# Reshaping a minibinder's interface with an ArsR-type domain

The target is an HTH arsR-type domain-containing protein from Candidatus Staskawiczbacteria.

Target sequence: MEDKDLIKILKAVANENRFIILKCLCKSKELSVGDLAEMTKSPFRSVSSDISVLRKANLVQTRNHCSNRLYSINNSSFLKGLFQYFLE

Starting binder sequence: SNSERKRKAFRKFIIPLAREILERMAKSKKGKKDKEEVKEDIKELVEILKQIVKLAPPEFGPEDVDEIIDALDELKDEFLS

Here is the predicted structure of the unmutated complex.
Amino acid sequence: MEDKDLIKILKAVANENRFIILKCLCKSKELSVGDLAEMTKSPFRSVSSDISVLRKANLVQTRNHCSNRLYSINNSSFLKGLFQYFLE
Amino acid sequence: SNSERKRKAFRKFIIPLAREILERMAKSKKGKKDKEEVKEDIKELVEILKQIVKLAPPEFGPEDVDEIIDALDELKDEFLS
Repeated sequence: MEDKDLIKILKAVANENRFIILKCLCKSKELSVGDLAEMTKSPFRSVSSDISVLRKANLVQTRNHCSNRLYSINNSSFLKGLFQYFLE
Repeated sequence: SNSERKRKAFRKFIIPLAREILERMAKSKKGKKDKEEVKEDIKELVEILKQIVKLAPPEFGPEDVDEIIDALDELKDEFLS
């Protein structure tokens, strides 16, 4: 893993709103942006923007089911320990 | 004491993870990266790790967070020396 990718990943985690989104995804296996907006009490566009940052950092993955895009934690072994202790 | 188990595990995890991250950073100076750029990246990484630690669950006391912050600073100084 390159240094710039590592810094990018850590910067994506080191944000209060994105950290809360990651916690929600740890508690529930798959959630839509709408689900996350309700759970975090945040505007849909704000959550959509934050989830995009997390996806580009490979911290979340997506699955399309019909007309719904669902997000889940990407279980990378590199960050598994970090997520295990912060996001439970 | 689920909270206590979490605190102990977090301490035992975060410092070795930080060390591994910093070791990878220091070793990636191959080729075109100069020494000052590596030092600045190390400083930035440590500040980011401190920010993540400060997002710790509320059951962590400020003493636990401060102890980890101090350990991260010691680790930073080790890699900057």

Every structure and binding effect described here is a computer prediction, not a measurement.

## The binder's two contact helices

The first step is Met25Ile, in helix 1 of the binder, where the methionine rests against target Asp3 and Ile7. Predicted binding is essentially unchanged, so the starting sequence remains the working design, the best so far and the basis for the next step. Ile25 keeps only the Asp3 contact. Elsewhere, binder Leu17 gains contact with target Leu82, while binder Phe10 loses target Tyr85. The methionine's reach to Ile7 appears dispensable.

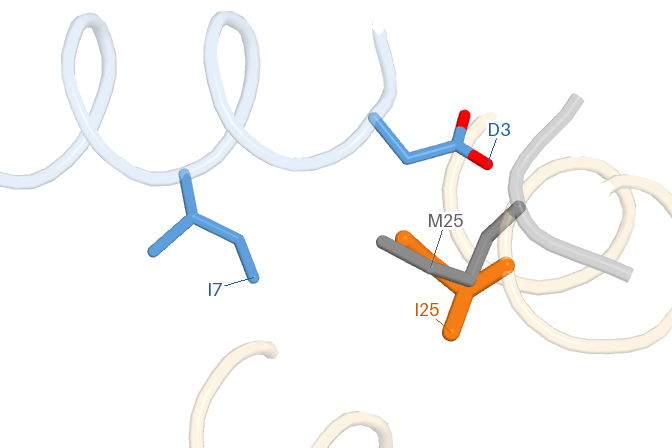
Met25Ile beside target Asp3 and Ile7, with the old side chain in gray, the new one in orange and target residues in blue. The close-ups each come from a single predicted structure, whose polar contacts are dashed; a bond that most other predictions lack is treated as absent in the text.

The next step combines Ala9Val and Ile21Arg in helix 1 with Ile52Val in helix 2. Ala9 touches target Tyr85, Ile21 meets Leu6 and Phe78, and Ile52 sits against Leu10, Val13 and Ala14. The variant is a poorer predicted binder and is dropped. It cannot be placed reliably on the target, so its contacts are unknown. A charged arginine among nonpolar neighbors is a plausible cause, though either valine could contribute.

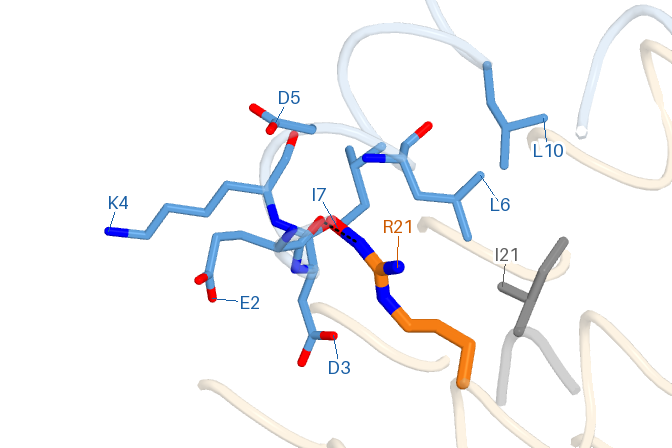
Ile21Arg with nearby target residues, including Asp3, Leu6, Ile7 and Leu10.

Ala9Leu, Leu17Val and Ile52Thr follow together. Ala9 and Ile52 have the partners just described, while Leu17 only grazes target Phe78 and Leu82. These swaps are predicted to diminish binding sharply and are discarded, with no dependable model of the complex. Threonine brings a hydroxyl to a nonpolar patch, leucine may crowd Tyr85 and valine shortens the reach from position 17, but their effects cannot be separated.

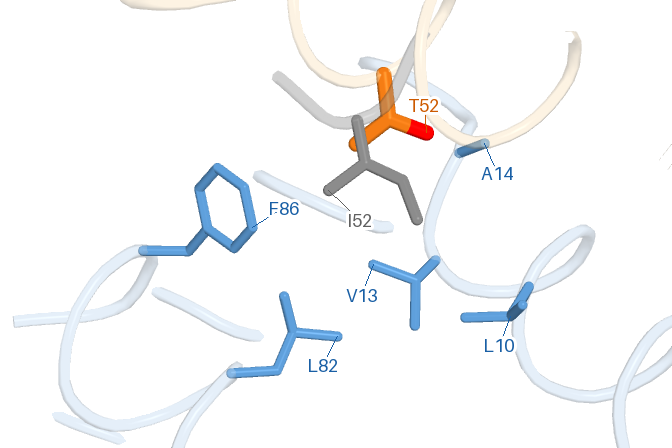
Ile52Thr laid onto the earlier design's pose, near target Leu10, Val13, Ala14, Leu82 and Phe86.

## Helix 2 and its neighbors

Leu55Asn changes a single helix 2 residue that lies against target Ala14, Glu16 and Phe19. The result is a much poorer predicted binder, and leucine stays. With no trustworthy placement to inspect, the likeliest reading is that this design depends on leucine's nonpolar contact and has too little support nearby to accommodate a polar amide.

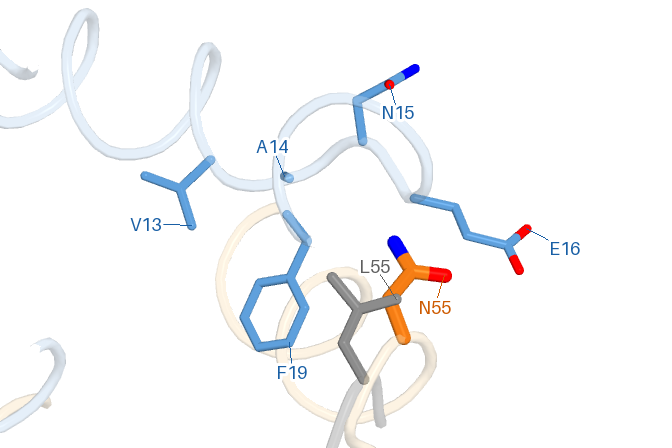
Leu55Asn beside target Val13, Ala14, Asn15, Glu16 and Phe19.

Glu44Ile replaces the helix 2 glutamate that forms a salt bridge with target Lys11. It is predicted to diminish binding greatly, leaves the binder's position uncertain and is rejected. Isoleucine cannot pair with the lysine's positive charge, which suggests that this salt bridge helps hold the helix in place.

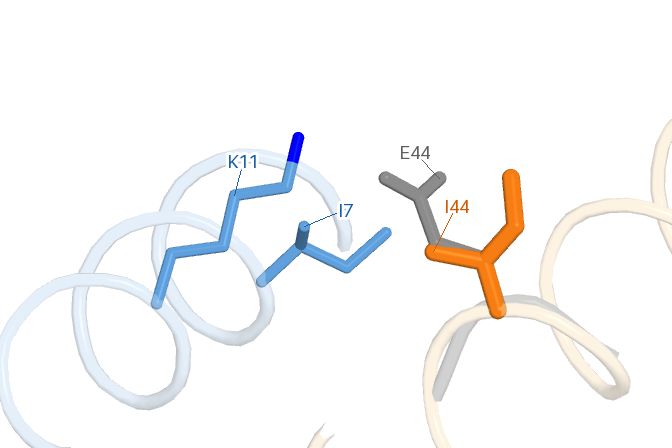
Glu44Ile laid onto the earlier design's pose, near target Ile7 and Lys11.

Ala56Phe changes a helix 2 residue that makes no consistent contact with the target. The variant is a better predicted binder and becomes the working design. The new ring reaches target Phe19 and Phe86, probably covering aromatic surface that alanine is too short to reach. An unused position beside a nonpolar patch can thus add contact without giving any up.

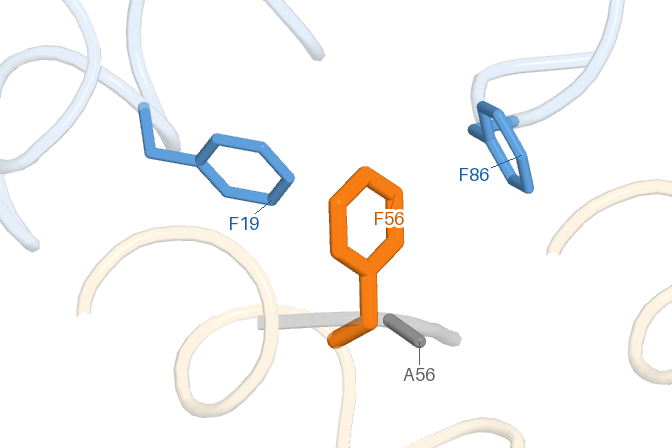
Ala56Phe with target Phe19 and Phe86.

Arg24Lys, Leu49Ala and Glu59Ser come next. Arg24, in helix 1, leans on target Phe78. In helix 2, Leu49 touches target Leu10, and Glu59 has no regular partner. Together they make a far poorer predicted binder with no well-defined placement, and none is kept. Cutting leucine back to alanine could leave a gap beside Leu10, and lysine lacks the flat group that arginine can lay against a ring. Either could matter, as could the serine.

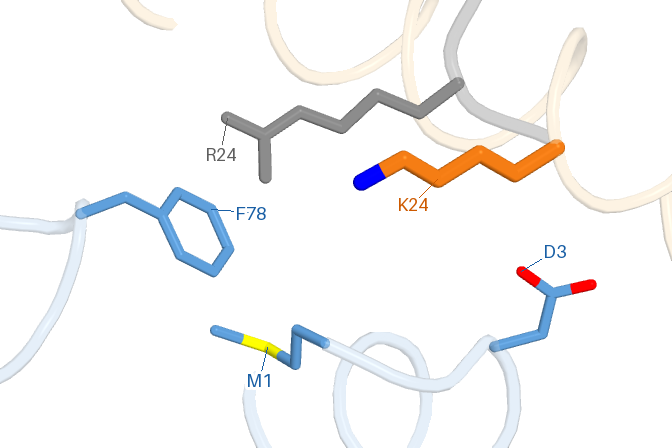
Arg24Lys near target Met1, Asp3 and Phe78.

Ile48Val takes one carbon from a helix 2 side chain that contacts target Leu10 and Lys11. Predicted binding holds about level, and the working design keeps isoleucine. Valine retains both partners, which probably explains the tolerance. Binder Glu44 now also nestles against Lys11, while target Asp3 loses both a salt bridge with binder Lys29 and the nearby like charge of binder Asp41.

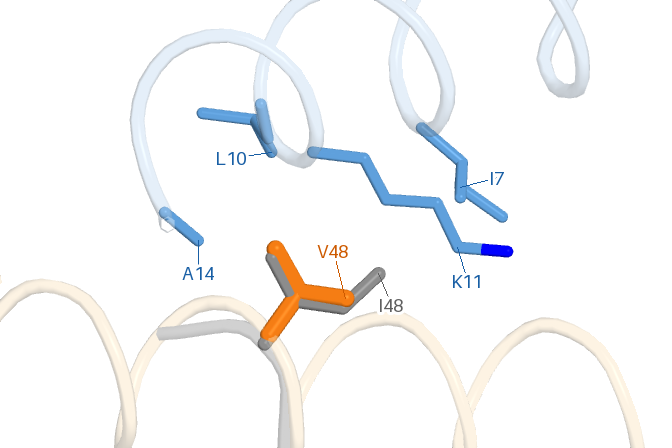
Ile48Val among target Ile7, Leu10, Lys11 and Ala14.

The following step makes Phe13Leu, Leu55Ala and Phe56Asp. Phe13, in helix 1, touches target Tyr85. Leu55 spans target Ala14, Asn15, Glu16 and Phe19, and Phe56 meets Phe19 and Phe86. A large drop in binding is predicted, so the set is abandoned. No reliable complex emerges, but all three swaps remove nonpolar bulk, and aspartate puts a charge where a ring has already proved helpful.

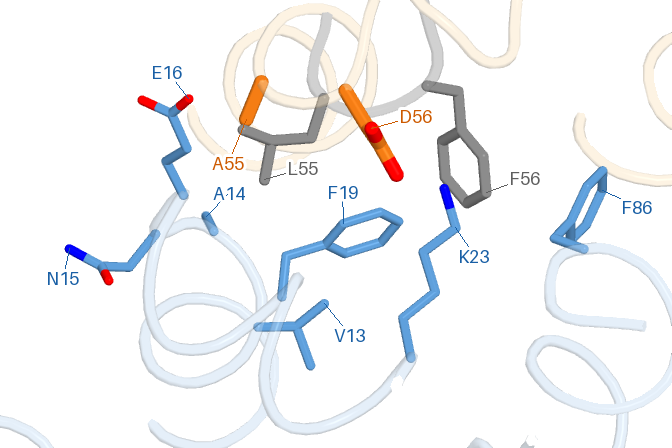
Leu55Ala and Phe56Asp laid onto the earlier design's pose, near target residues including Ala14, Glu16, Phe19 and Phe86.

## Around target Asp3, Leu10 and Tyr85

Phe13Tyr, Met25Tyr and Ile52Met alter three separate contacts: Phe13 with target Tyr85, Met25 with Asp3 and Ile7, and Ile52 with Leu10, Val13 and Ala14. This variant is a much poorer predicted binder, has no settled position on the target and is set aside. The tyrosines add bulk and hydroxyl groups, while methionine trades a compact branched shape for a flexible chain. Any of these might spoil the fit.

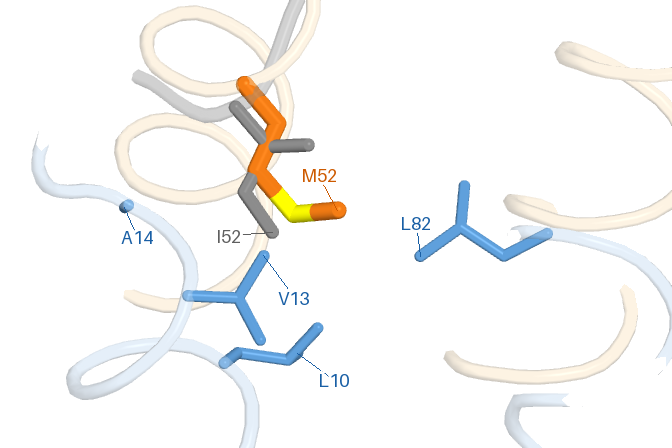
Ile52Met with target Leu10, Val13, Ala14 and Leu82.

Ile48Glu returns to the binder residue lying against target Leu10 and Lys11. The swap is predicted to diminish binding severely and is not kept. Although glutamate might seem a good partner for the lysine, no convincing arrangement is found. Since valine is tolerated here, the likely problem is a charge pressed against Leu10, where a nonpolar side chain fits.

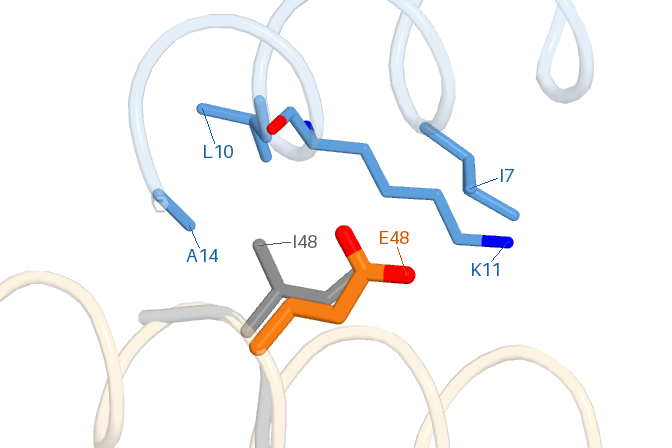
Ile48Glu laid onto the earlier design's pose, among target Ile7, Leu10, Lys11 and Ala14.

Phe10Tyr, Met25His and Leu45Asp are then made together. In the working design, Phe10 of helix 1 touches target Phe86, Met25 meets Asp3 and Ile7, and Leu45 of helix 2 covers Ile7 and Leu10. The combination is a far poorer predicted binder and goes no further. Its contacts cannot be read with confidence. Aspartate is the chemical suspect, because burying a charge against two hydrocarbon side chains is costly, but this step does not isolate it.

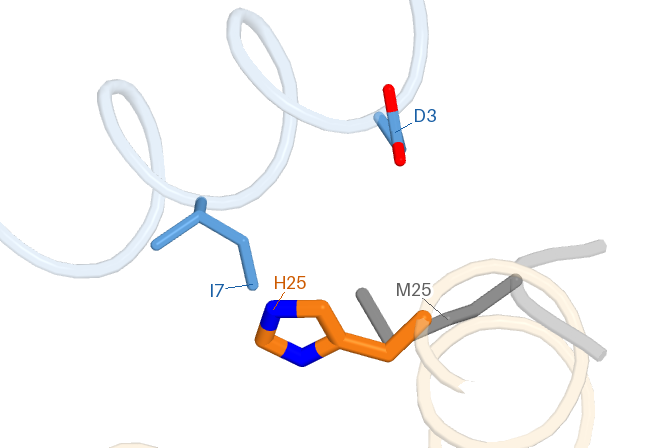
Met25His beside target Asp3 and Ile7.

Lys6Ala, Phe13Lys and Arg24Lys all fall in helix 1. Lys6 brushes target Phe86 and Glu88, Phe13 rests on Tyr85, and Arg24 lies against Phe78. Predicted binding falls steeply, no credible placement is found, and the working design stands. Exchanging the Phe13 ring for a charged chain may remove useful nonpolar contact. However, Arg24Lys now appears in two unfavorable sets, so it cannot be cleared.

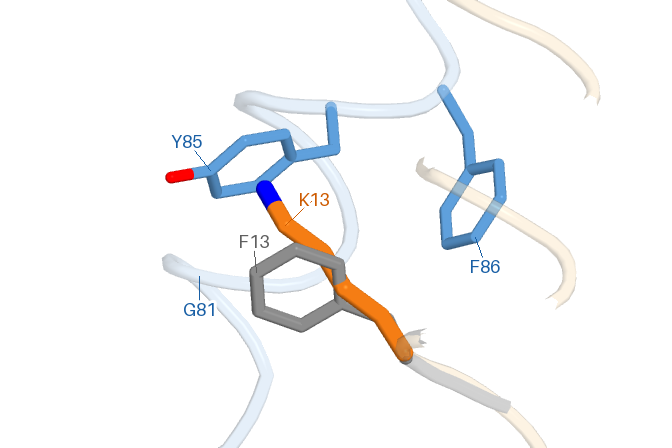
Phe13Lys laid onto the earlier design's pose, near target Gly81, Tyr85 and Phe86.

Asp41Ser removes a negative charge in helix 2 that sits close to the negative target Asp3. The variant is neither a better nor a poorer predicted binder, and aspartate stays. Serine makes only glancing contact with Asp3, and binder Ala9 loses touch with target Tyr85. The repulsion may be weak to begin with, as it often is where water can screen the charges.

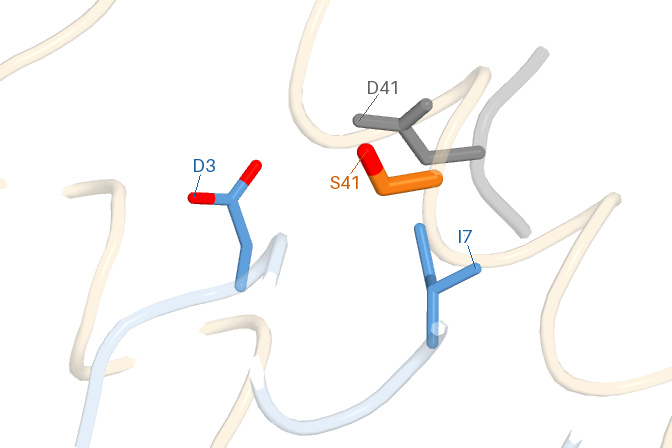
Asp41Ser near target Asp3 and Ile7.

Ile52Phe puts a ring in place of the binder side chain that fits against target Leu10, Val13 and Ala14. This swap alone is predicted to diminish binding drastically, and it is discarded. The complex is too uncertain to show contacts, but phenylalanine is probably the wrong size or shape for the space. Unlike Ala56, Ile52 is already in close contact with the target, so there may be little room to fill.

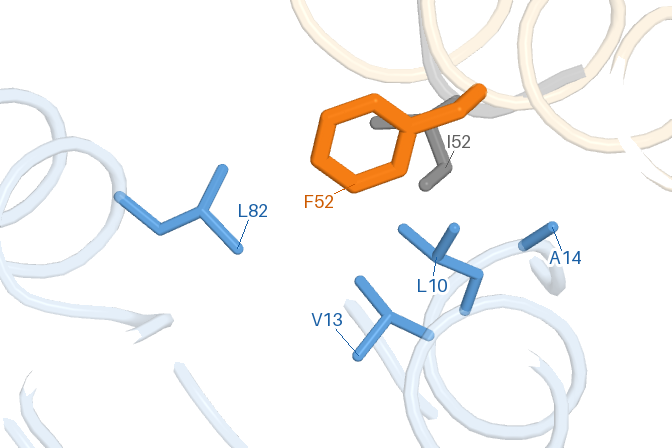
Ile52Phe with target Leu10, Val13, Ala14 and Leu82.

## Helix 1 and the target's C-terminal region

Phe10Tyr, this time alone, adds a hydroxyl to the binder ring that touches target Phe86. Predicted binding hardly moves, and the swap is not adopted. Tyr10 has no persistent target contact, while binder Phe60 picks up target Tyr85, perhaps compensating. This result suggests that the earlier loss with Phe10Tyr owed more to Met25His, Leu45Asp or the combination.

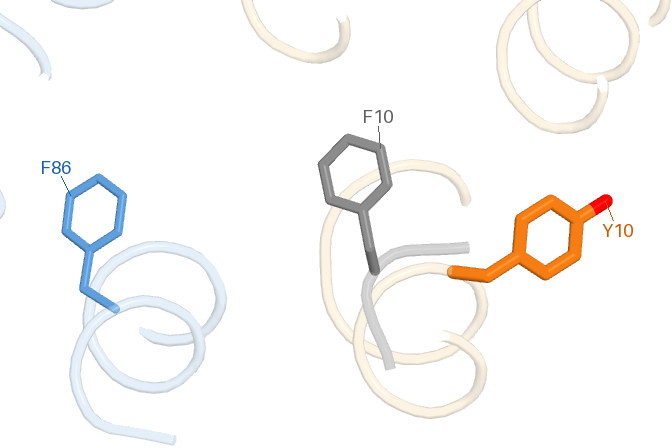
Phe10Tyr beside target Phe86.

Leu17Phe enlarges a helix 1 residue that now contacts target Phe78 and Leu82. It is predicted to boost binding and joins Phe56 in the working design. The ring is modelled against target Leu79. A backbone hydrogen bond also appears between binder Ala9 and target Tyr85, and binder Phe56 extends its contact to target Leu82. The larger side chain probably fills this nonpolar region more fully and helps its neighbors settle.

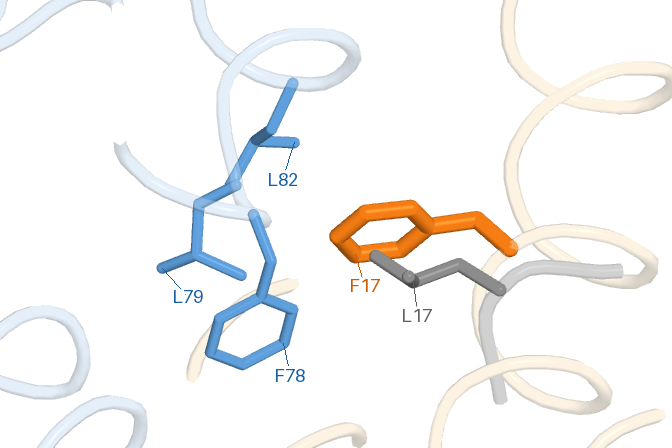
Leu17Phe with target Phe78, Leu79 and Leu82.

## The C-terminal end of helix 2

Asn2Arg, Leu55Asn and Pro57Glu make up the next step. Neither Asn2, in helix 1, nor Pro57, in helix 2, has a lasting target contact, while Leu55 lies along target Ala14, Asn15, Glu16 and Phe19. The variant is a better predicted binder, and all three swaps enter the working design.

Asn55 forms a hydrogen bond to the backbone of target Ala14 and still touches Phe19, whereas Arg2 and Glu57 remain without regular partners. The binder also moves on the target. Its Lys6 now lies against target Tyr85 and hydrogen bonds to that residue's backbone, and its Ala9 meets Phe86. In exchange, the Ala9 hydrogen bond goes, as do the contacts of binder Phe10 with Tyr85 and binder Phe13 with Gly81.

Leu55Asn alone makes the starting design a much poorer predicted binder, so context matters. Phe17 and Phe56 may now supply enough nonpolar contact, or replacing proline may let the backbone adjust to suit the asparagine. No one swap can be credited.

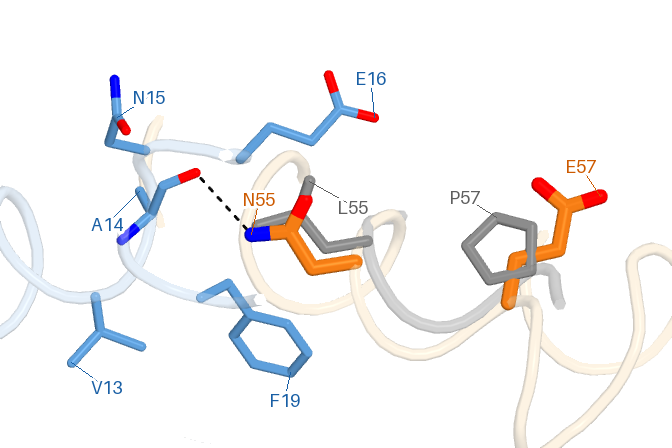
Leu55Asn and Pro57Glu near target Val13, Ala14, Asn15, Glu16 and Phe19.

Leu49Val, Pro58Ser and Phe60Met all lie in helix 2. Leu49 contacts target Leu10, Pro58 skims Lys23, and Phe60 sits against Phe86. The set is predicted to diminish binding and is not carried forward. Ser58 still skims Lys23, but Val49 and Met60 both lose steady contact with the target. The Lys6 hydrogen bond to Tyr85 also disappears, along with the contacts of binder Ala9 with Phe86 and binder Phe56 with Leu87. New contacts from binder Phe13, Ile52 and Phe56 to target Gly81, Leu82 and Phe83, respectively, apparently do not make up for these losses.

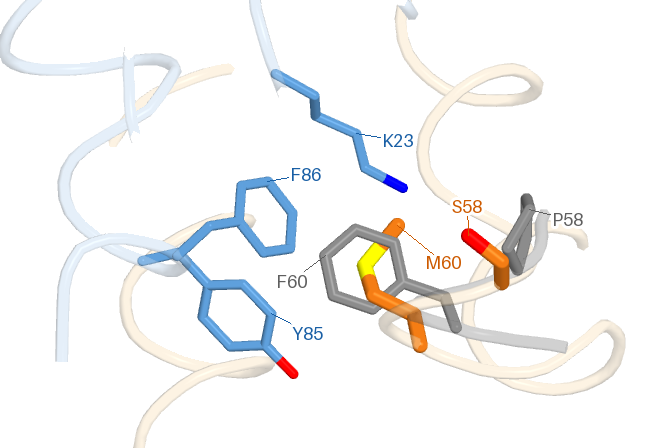
Phe60Met and Pro58Ser near target Lys23, Tyr85 and Phe86.

## The whole interface

The best design overall carries Asn2Arg, Leu17Phe, Leu55Asn, Ala56Phe and Pro57Glu. It is a far better predicted binder than the starting sequence, and its interface is modelled with confidence.

Final binder sequence: SRSERKRKAFRKFIIPFAREILERMAKSKKGKKDKEEVKEDIKELVEILKQIVKNFEPEFGPEDVDEIIDALDELKDEFLS

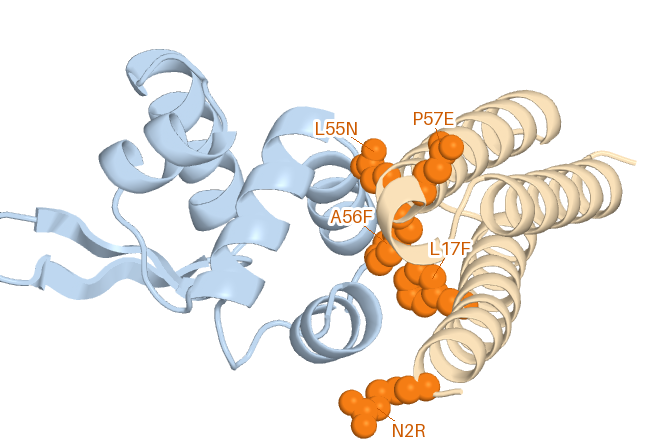
The final complex, with the target in pale blue, the binder in pale orange and side chains that differ from the start as orange spheres.

The predictions favor a binder that covers the target's nonpolar surface with well-fitted side chains. Around target Leu10, Val13 and Ala14, that means aliphatic residues: isoleucine or valine at binder position 48, leucine at 49 and isoleucine at 52. The support for Leu49 is less direct, since it is only changed alongside other residues.

Aromatic rings are favored at binder positions 56 and 17. In the final model, Phe56 meets target Phe19, Phe86 and Leu87, and Phe17 meets Leu10 and Phe78. Binder Phe10, Phe13 and Phe60 add cover over target Leu82 and Phe86, and Ile21 covers Leu6.

Polar residues are favored where they have a partner, with the clearest evidence for binder Glu44 opposite target Lys11. The final model also pairs binder Arg24 with target Asp3 and binder Glu59 with target Lys23, while binder Lys6 hydrogen bonds to the backbone of target Tyr85 and Glu88. Asparagine at 55 can bond to the backbone of target Ala14, but it is favored only in company with the other retained swaps.

The changes to avoid are a negative charge at 48, a bulky ring at 52 and loss of the Glu44 salt bridge. The combined swaps also argue, less firmly, against charges at the nonpolar positions 13, 21, 45 and 56. Modest changes at 10, 25 and 41 make little predicted difference.